Client: The target is a DUF2513 domain-containing protein from an unclassified Megasphaera: MRINMDLLRNILLDVADCPAPIVGNSHCFTYPQTSQAEINYHIYLLVNQGYLSGIDASSKTDPYYYLNIGLTLTGQSFLDSVSDDTVWKKTKSYMKEHAIELSFKAISFVATHISTT

The starting minibinder is: SRLQYNAKMNLDELKRRLDKIEEEAKDDEEMKEEIKEFKKQLAELQKRFDENEAKGEGPDEEEYVEIMEELSEVALKMHEVKKEYKEREENQ

Structure prediction before any mutation:
Amino acid sequence: MRINMDLLRNILLDVADCPAPIVGNSHCFTYPQTSQAEINYHIYLLVNQGYLSGIDASSKTDPYYYLNIGLTLTGQSFLDSVSDDTVWKKTKSYMKEHAIELSFKAISFVATHISTT
Amino acid sequence: SRLQYNAKMNLDELKRRLDKIEEEAKDDEEMKEEIKEFKKQLAELQKRFDENEAKGEGPDEEEYVEIMEELSEVALKMHEVKKEYKEREENQ
Repeated sequence: MRINMDLLRNILLDVADCPAPIVGNSHCFTYPQTSQAEINYHIYLLVNQGYLSGIDASSKTDPYYYLNIGLTLTGQSFLDSVSDDTVWKKTKSYMKEHAIELSFKAISFVATHISTT
Repeated sequence: SRLQYNAKMNLDELKRRLDKIEEEAKDDEEMKEEIKEFKKQLAELQKRFDENEAKGEGPDEEEYVEIMEELSEVALKMHEVKKEYKEREENQ
């Protein structure tokens, strides 16, 4: 499954926009033209990175399922670096043009570079 | 509102999850009592959600926050109960 940078950001934005500290479980997220399996995997990537909190309730039939999803301080900091749409578009373009390998560290580094120059 | 959307999605998902637990543990009498209690709690939260939706002055956003908090507690309890059931089944 290919990683979708926009899906990572959209999940973080949705969690951050919720006034409650806990948004729900993995199946509470839905997006047009996006399978639940893809969404759940991207939530897993964010939880594993420490950008989202959650309780691992994964099973054989639901391999990437988290309860009680919330935003962490480090997730907030990452989102702040990429929340501006202009910065985000330039970050994606820069990484593509320079064949930069996708990672959260690379995204944050490039986004910060764009914002300061 | 984002809170209204999230509360509705959480209610619907926990009901679906509880139905799945009920089917998996349909032959366990101890689980039947736990499931009955969870159904009661989710039904009460659904009623609170529906009553907030129907308020003449418009929904109270703080009520959605409270519903979300209680749903989070129910979700954790359901997970713990399912986990105990699975451990019990493996030791048989």

Where do they meet?

Consultant: The binder's first and third helices cover a loop-rich site, mainly the target's Asp14 to Thr30 and Ile55 to Asn68. All structures and binding effects here are computed, not observed.

Client: Does the binder bind the target better with M9R+Y85W?

Consultant: Yes, better in the prediction, so both carry forward. In the first helix, Arg9 keeps methionine's contact with target Cys28 and adds a hydrogen bond to the target's His27 backbone. Binder Arg16 gains a salt bridge to target Asp62. Neither residue at binder position 85 steadily touches the target, so Arg9 is the likelier contributor, though it isn't isolated.

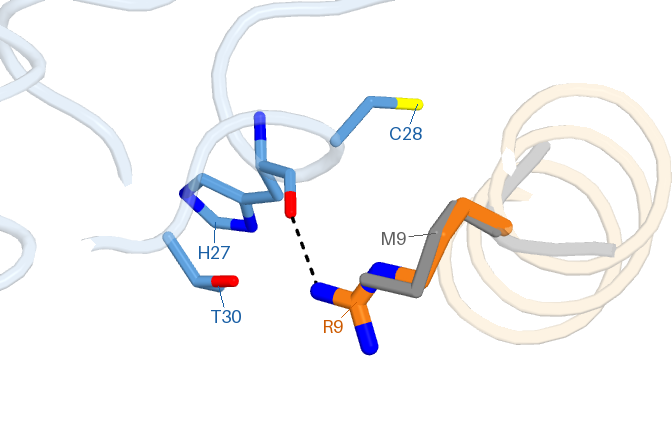
M9R beside target His27, Cys28 and Thr30, with the old side chain gray, the new one orange and target residues blue. In every panel, a dashed line is a polar contact in that particular model; the text goes by what most predictions agree on, which may be fewer bonds.

Client: Does L3F+E13K weaken binding?

Consultant: Yes, the predicted loss is large, with no reliable placement for the binder. Its Leu3 rested on target Pro19, and its Glu13 touched target Asn25 and hydrogen-bonded to His27. Added bulk or reversed charge could be responsible.

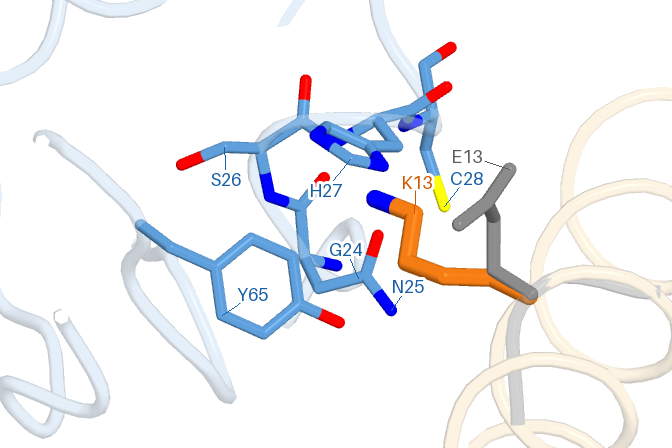
E13K overlaid on the earlier pose, near target Asn25, His27 and Tyr65.

Client: I'm curious whether N10I holds the target more firmly than the running best.

Consultant: No, far less firmly, as modelled. Binder Asn10 hydrogen-bonds to the target's Val23 backbone. Isoleucine cannot, and leans on target Gly24 instead. The binder's Glu13 also trades target His27 for Tyr65 and its Arg16 loses the salt bridge, suggesting a wider disturbance.

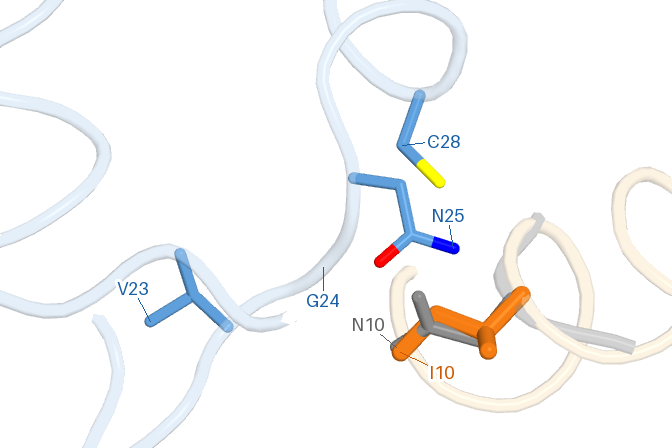
N10I beside target Val23, Gly24, Asn25 and Cys28.

Client: Is binding better with L14W+A75I?

Consultant: No, it is predicted to be much worse, and the binding pose becomes uncertain. Binder Leu14 only grazed target Asn25, while Ala75, in the third helix, grazed target Leu67 and Asn68. Larger side chains may not fit there.

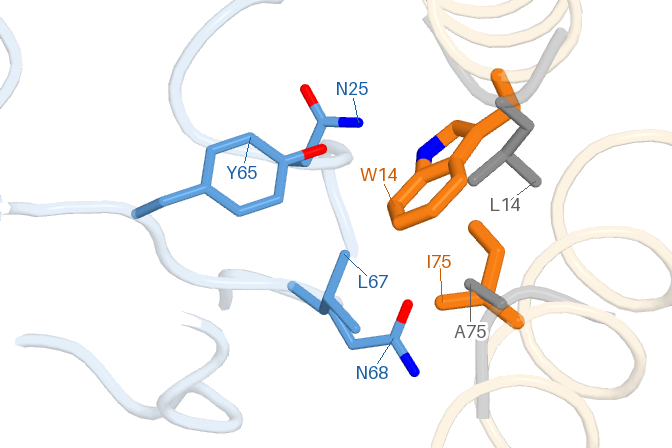
L14W+A75I overlaid on the earlier pose, near target Asn25, Tyr65, Leu67 and Asn68.

Client: Does R9K weaken binding?

Consultant: No, predicted binding looks unaffected. Lysine still lies against target Cys28 but lacks the bond to the His27 backbone, so that bond seems dispensable. Arg9 stays.

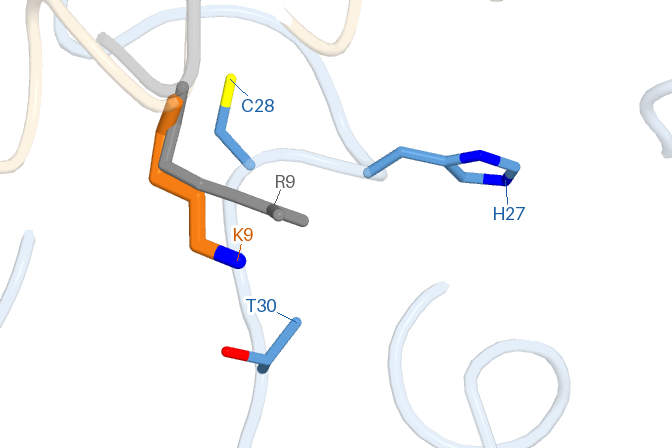
R9K beside target His27, Cys28 and Thr30.

Client: Would M68L+S72N give a firmer hold?

Consultant: No, the computed hold is far weaker. In the third helix, Leu68 keeps methionine's contact with target Val23 but loses Ala20. Asn72 adds a bond to the target's Ile22 backbone, yet binder Asn10 loses its own to Val23. The pair may unsettle the fit along this loop.

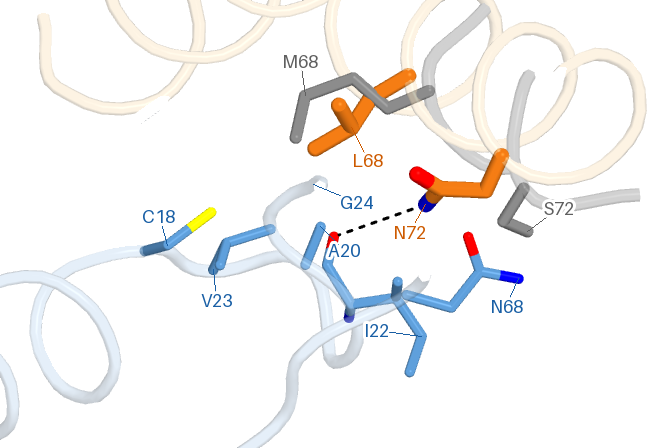
M68L+S72N beside target Ala20, Ile22, Val23 and Asn68.

Client: Does the binder do better with L3G+E13N?

Consultant: No, far worse in the prediction, with no dependable pose. Glycine removes the side chain that met target Pro19 and can destabilize a helix, while asparagine removes the charge beside target His27. Either could matter.

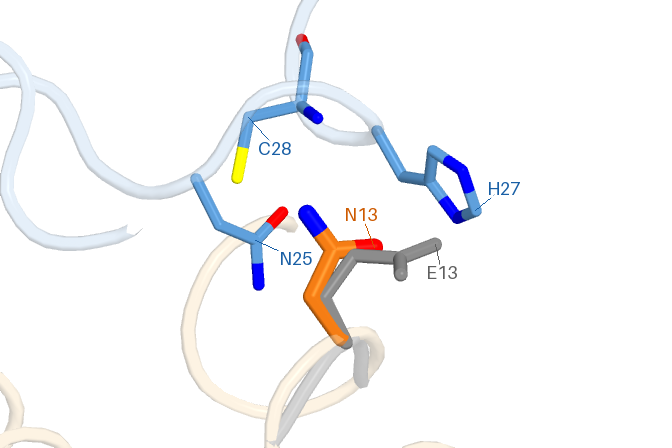
E13N overlaid on the earlier pose, near target Asn25, His27 and Cys28.

Client: Does K20Y weaken binding?

Consultant: Yes, the prediction says it does. Binder Lys20 hydrogen-bonds to target Thr61 and pairs with Asp62. Tyrosine keeps the hydrogen bond but cannot form the salt bridge, so this acidic loop probably prefers a positive partner. Binder Tyr5 also loses its bond to target Thr30.

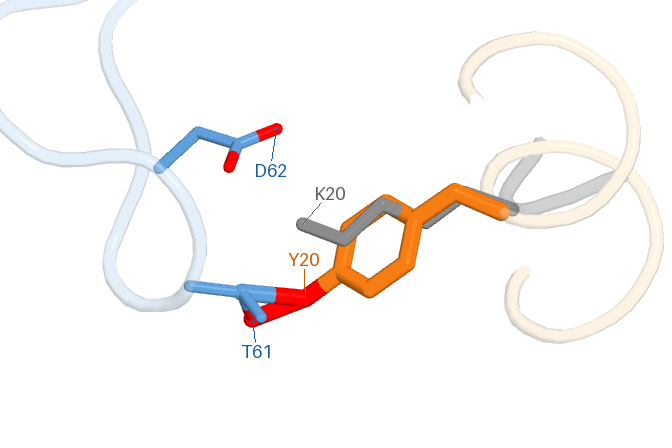
K20Y beside target Thr61 and Asp62.

Client: I wonder whether R16Y+H79F binds more firmly.

Consultant: No, it is expected to bind far less firmly, and cannot be placed with confidence. Binder Arg16 bonded to target His27 and Asp62, while His79 lay against target Ile55, Ala57 and Leu67. Losing arginine's charge is a plausible cause, but the mutations aren't separated.

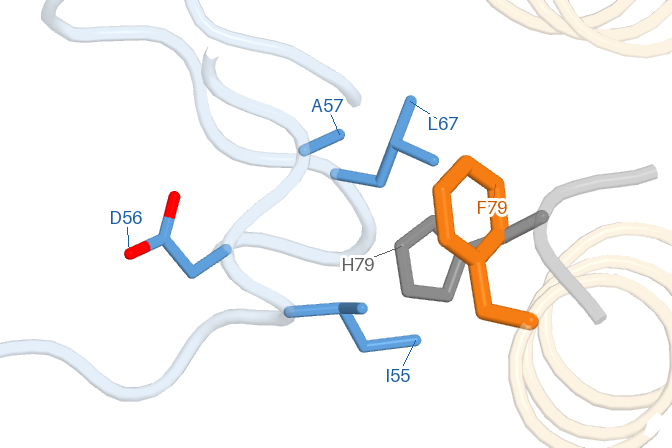
H79F beside target Ile55, Asp56, Ala57 and Leu67.

Client: Does the binder bind better with N6W?

Consultant: Yes, far better by prediction, and it joins the running best. Binder Asn6 only brushed target Cys18 and Val23. Tryptophan reaches target Asp14, Cys18, Ile22 and Cys28 and hydrogen-bonds to Asp17. Its broad ring probably fills a partly hydrophobic space that asparagine left open.

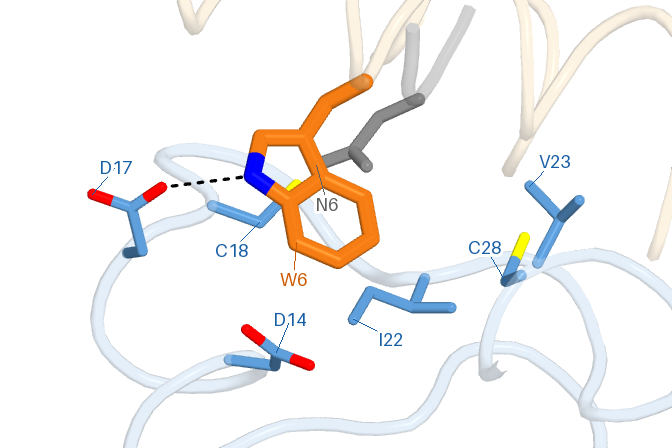
N6W among target Asp14, Asp17, Cys18, Ile22, Val23 and Cys28.

Client: Does L3A+E13D weaken binding?

Consultant: No, modelled binding is about the same. Ala3 nearly loses target Pro19. Asp13 gives up glutamate's bond to target Tyr65 but bonds to the target's backbone from Ser26 to Cys28, where an acid can accept hydrogen bonds. The effects might be small or might cancel. Neither mutation is kept here.

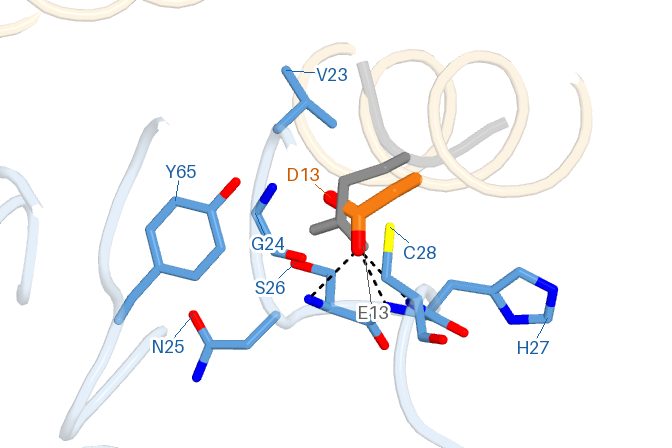
E13D beside target Val23 through Cys28 and Tyr65.

Client: Does S72A+H79F tighten the hold?

Consultant: No, the predicted hold is just as firm, so the running best stands. Ala72 keeps its backbone bond to target Asn68, which needs no serine hydroxyl. Phe79 covers target Ala57 and Leu67 as histidine does. That casts suspicion on R16Y earlier, although binder Arg16 loses its salt bridge here without an overall penalty.

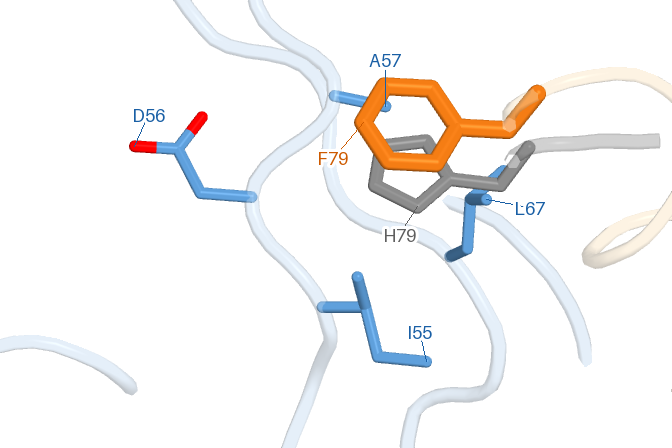
H79F beside target Ile55, Asp56, Ala57 and Leu67.

Client: Is binding better with N10L+D12Q?

Consultant: No, about the same as computed, and neither is kept. Leu10 exchanges hydrogen bonds to the target's Pro21 and Val23 backbone for contact with Gly24 and Cys28. Binder position 12 makes no steady contact either way. So Asn10's bonds look replaceable here. Isoleucine's branching may explain its different result, but that design also lacked Trp6.

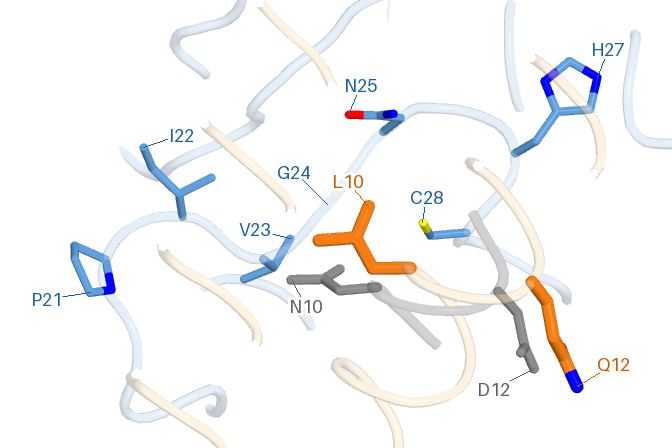
N10L+D12Q near target Pro21 through Asn25, His27 and Cys28.

Client: Does E13K alone weaken binding?

Consultant: Yes, by a large predicted margin. Binder Glu13 nestles along target Val23 to Cys28, bonding to the His27 backbone and to Tyr65. Lysine retains only contact with His27 and Cys28, and the binder's Arg9 and Arg16 lose bonds too. A positive charge probably suits neither this pocket nor those neighboring arginines.

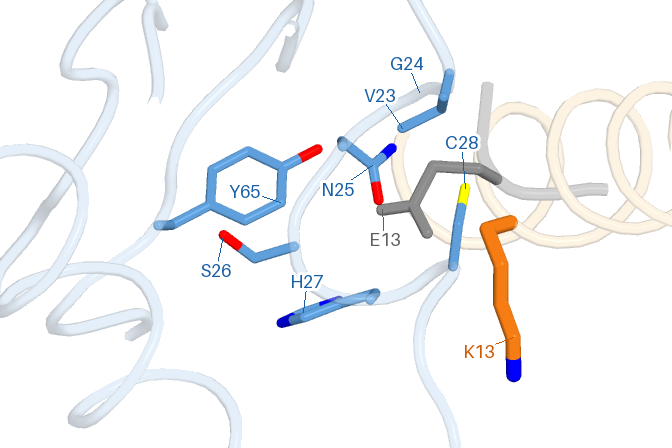
E13K beside target Val23 through Cys28 and Tyr65.

Client: I'd like to know whether R2K+E13D leaves the target more firmly bound.

Consultant: Yes, more firmly in the model, and both carry forward. Lys2 touches target Asp17 without arginine's salt bridge. Asp13 hydrogen-bonds to target Asn25 and Tyr65 and stays against His27 and Cys28. The shorter acid may fit better, but it gave no predicted gain alongside L3A, so the credit remains with the pair.

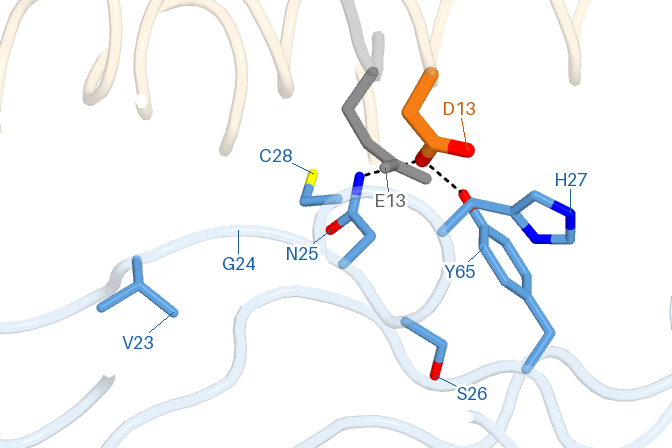
E13D beside target Val23 through Cys28 and Tyr65.

Client: Does the binder bind better with D13I?

Consultant: No, predicted binding is worse. Isoleucine still touches target His27 and Cys28 but cannot hydrogen-bond to Asn25 or Tyr65. Nonpolar contact apparently doesn't replace the acid.

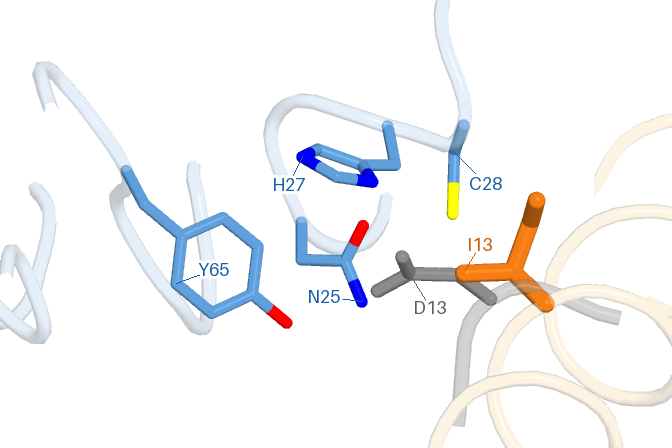
D13I beside target Asn25, His27, Cys28 and Tyr65.

Client: Does H79V weaken binding?

Consultant: Yes, it is expected to. Valine keeps target Leu67 but no longer reaches Ala57, and binder Lys82 loses its bond to target Ser59. Gains elsewhere don't compensate. Since phenylalanine was tolerated alongside S72A, a ring's reach may matter more than histidine's polarity.

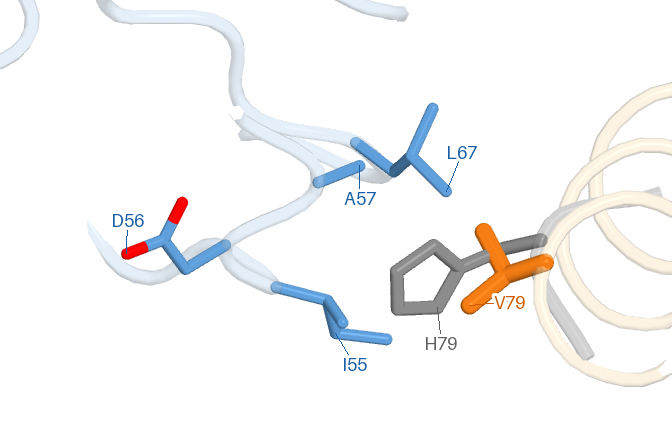
H79V beside target Ile55, Asp56, Ala57 and Leu67.

Client: Which design is best overall?

Consultant: The one carrying R2K+N6W+M9R+E13D+Y85W, with a confidently modelled interface and far better predicted binding than the start: SKLQYWAKRNLDDLKRRLDKIEEEAKDDEEMKEEIKEFKKQLAELQKRFDENEAKGEGPDEEEYVEIMEELSEVALKMHEVKKEWKEREENQ

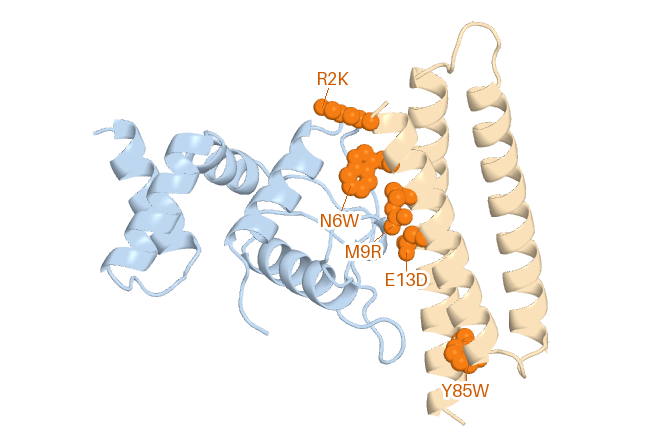
The final complex, with the target pale blue, the binder pale orange and side chains that differ from the start as orange spheres.

Client: What does this target want from a binder?

Consultant: The predictions favor a first helix with tryptophan at 6, against target Cys18, Val23, Cys28 and Phe29, and an acid at 13, facing target Asn25, His27 and Tyr65. Binder position 9 accepts arginine or lysine, and positive residues at 16, 17 and 20 appear to suit the target's Thr61 and Asp62 loop. In the third helix, they favor a ring at 79 over target Ala57 and Leu67, with Met68 and a small residue at 72 retained.

They disfavor lysine or isoleucine at binder position 13, isoleucine at 10, tyrosine at 20 and valine at 79. Added bulk at 14 and 75, and the loss of Arg16, also look risky, though that evidence comes only from paired mutations.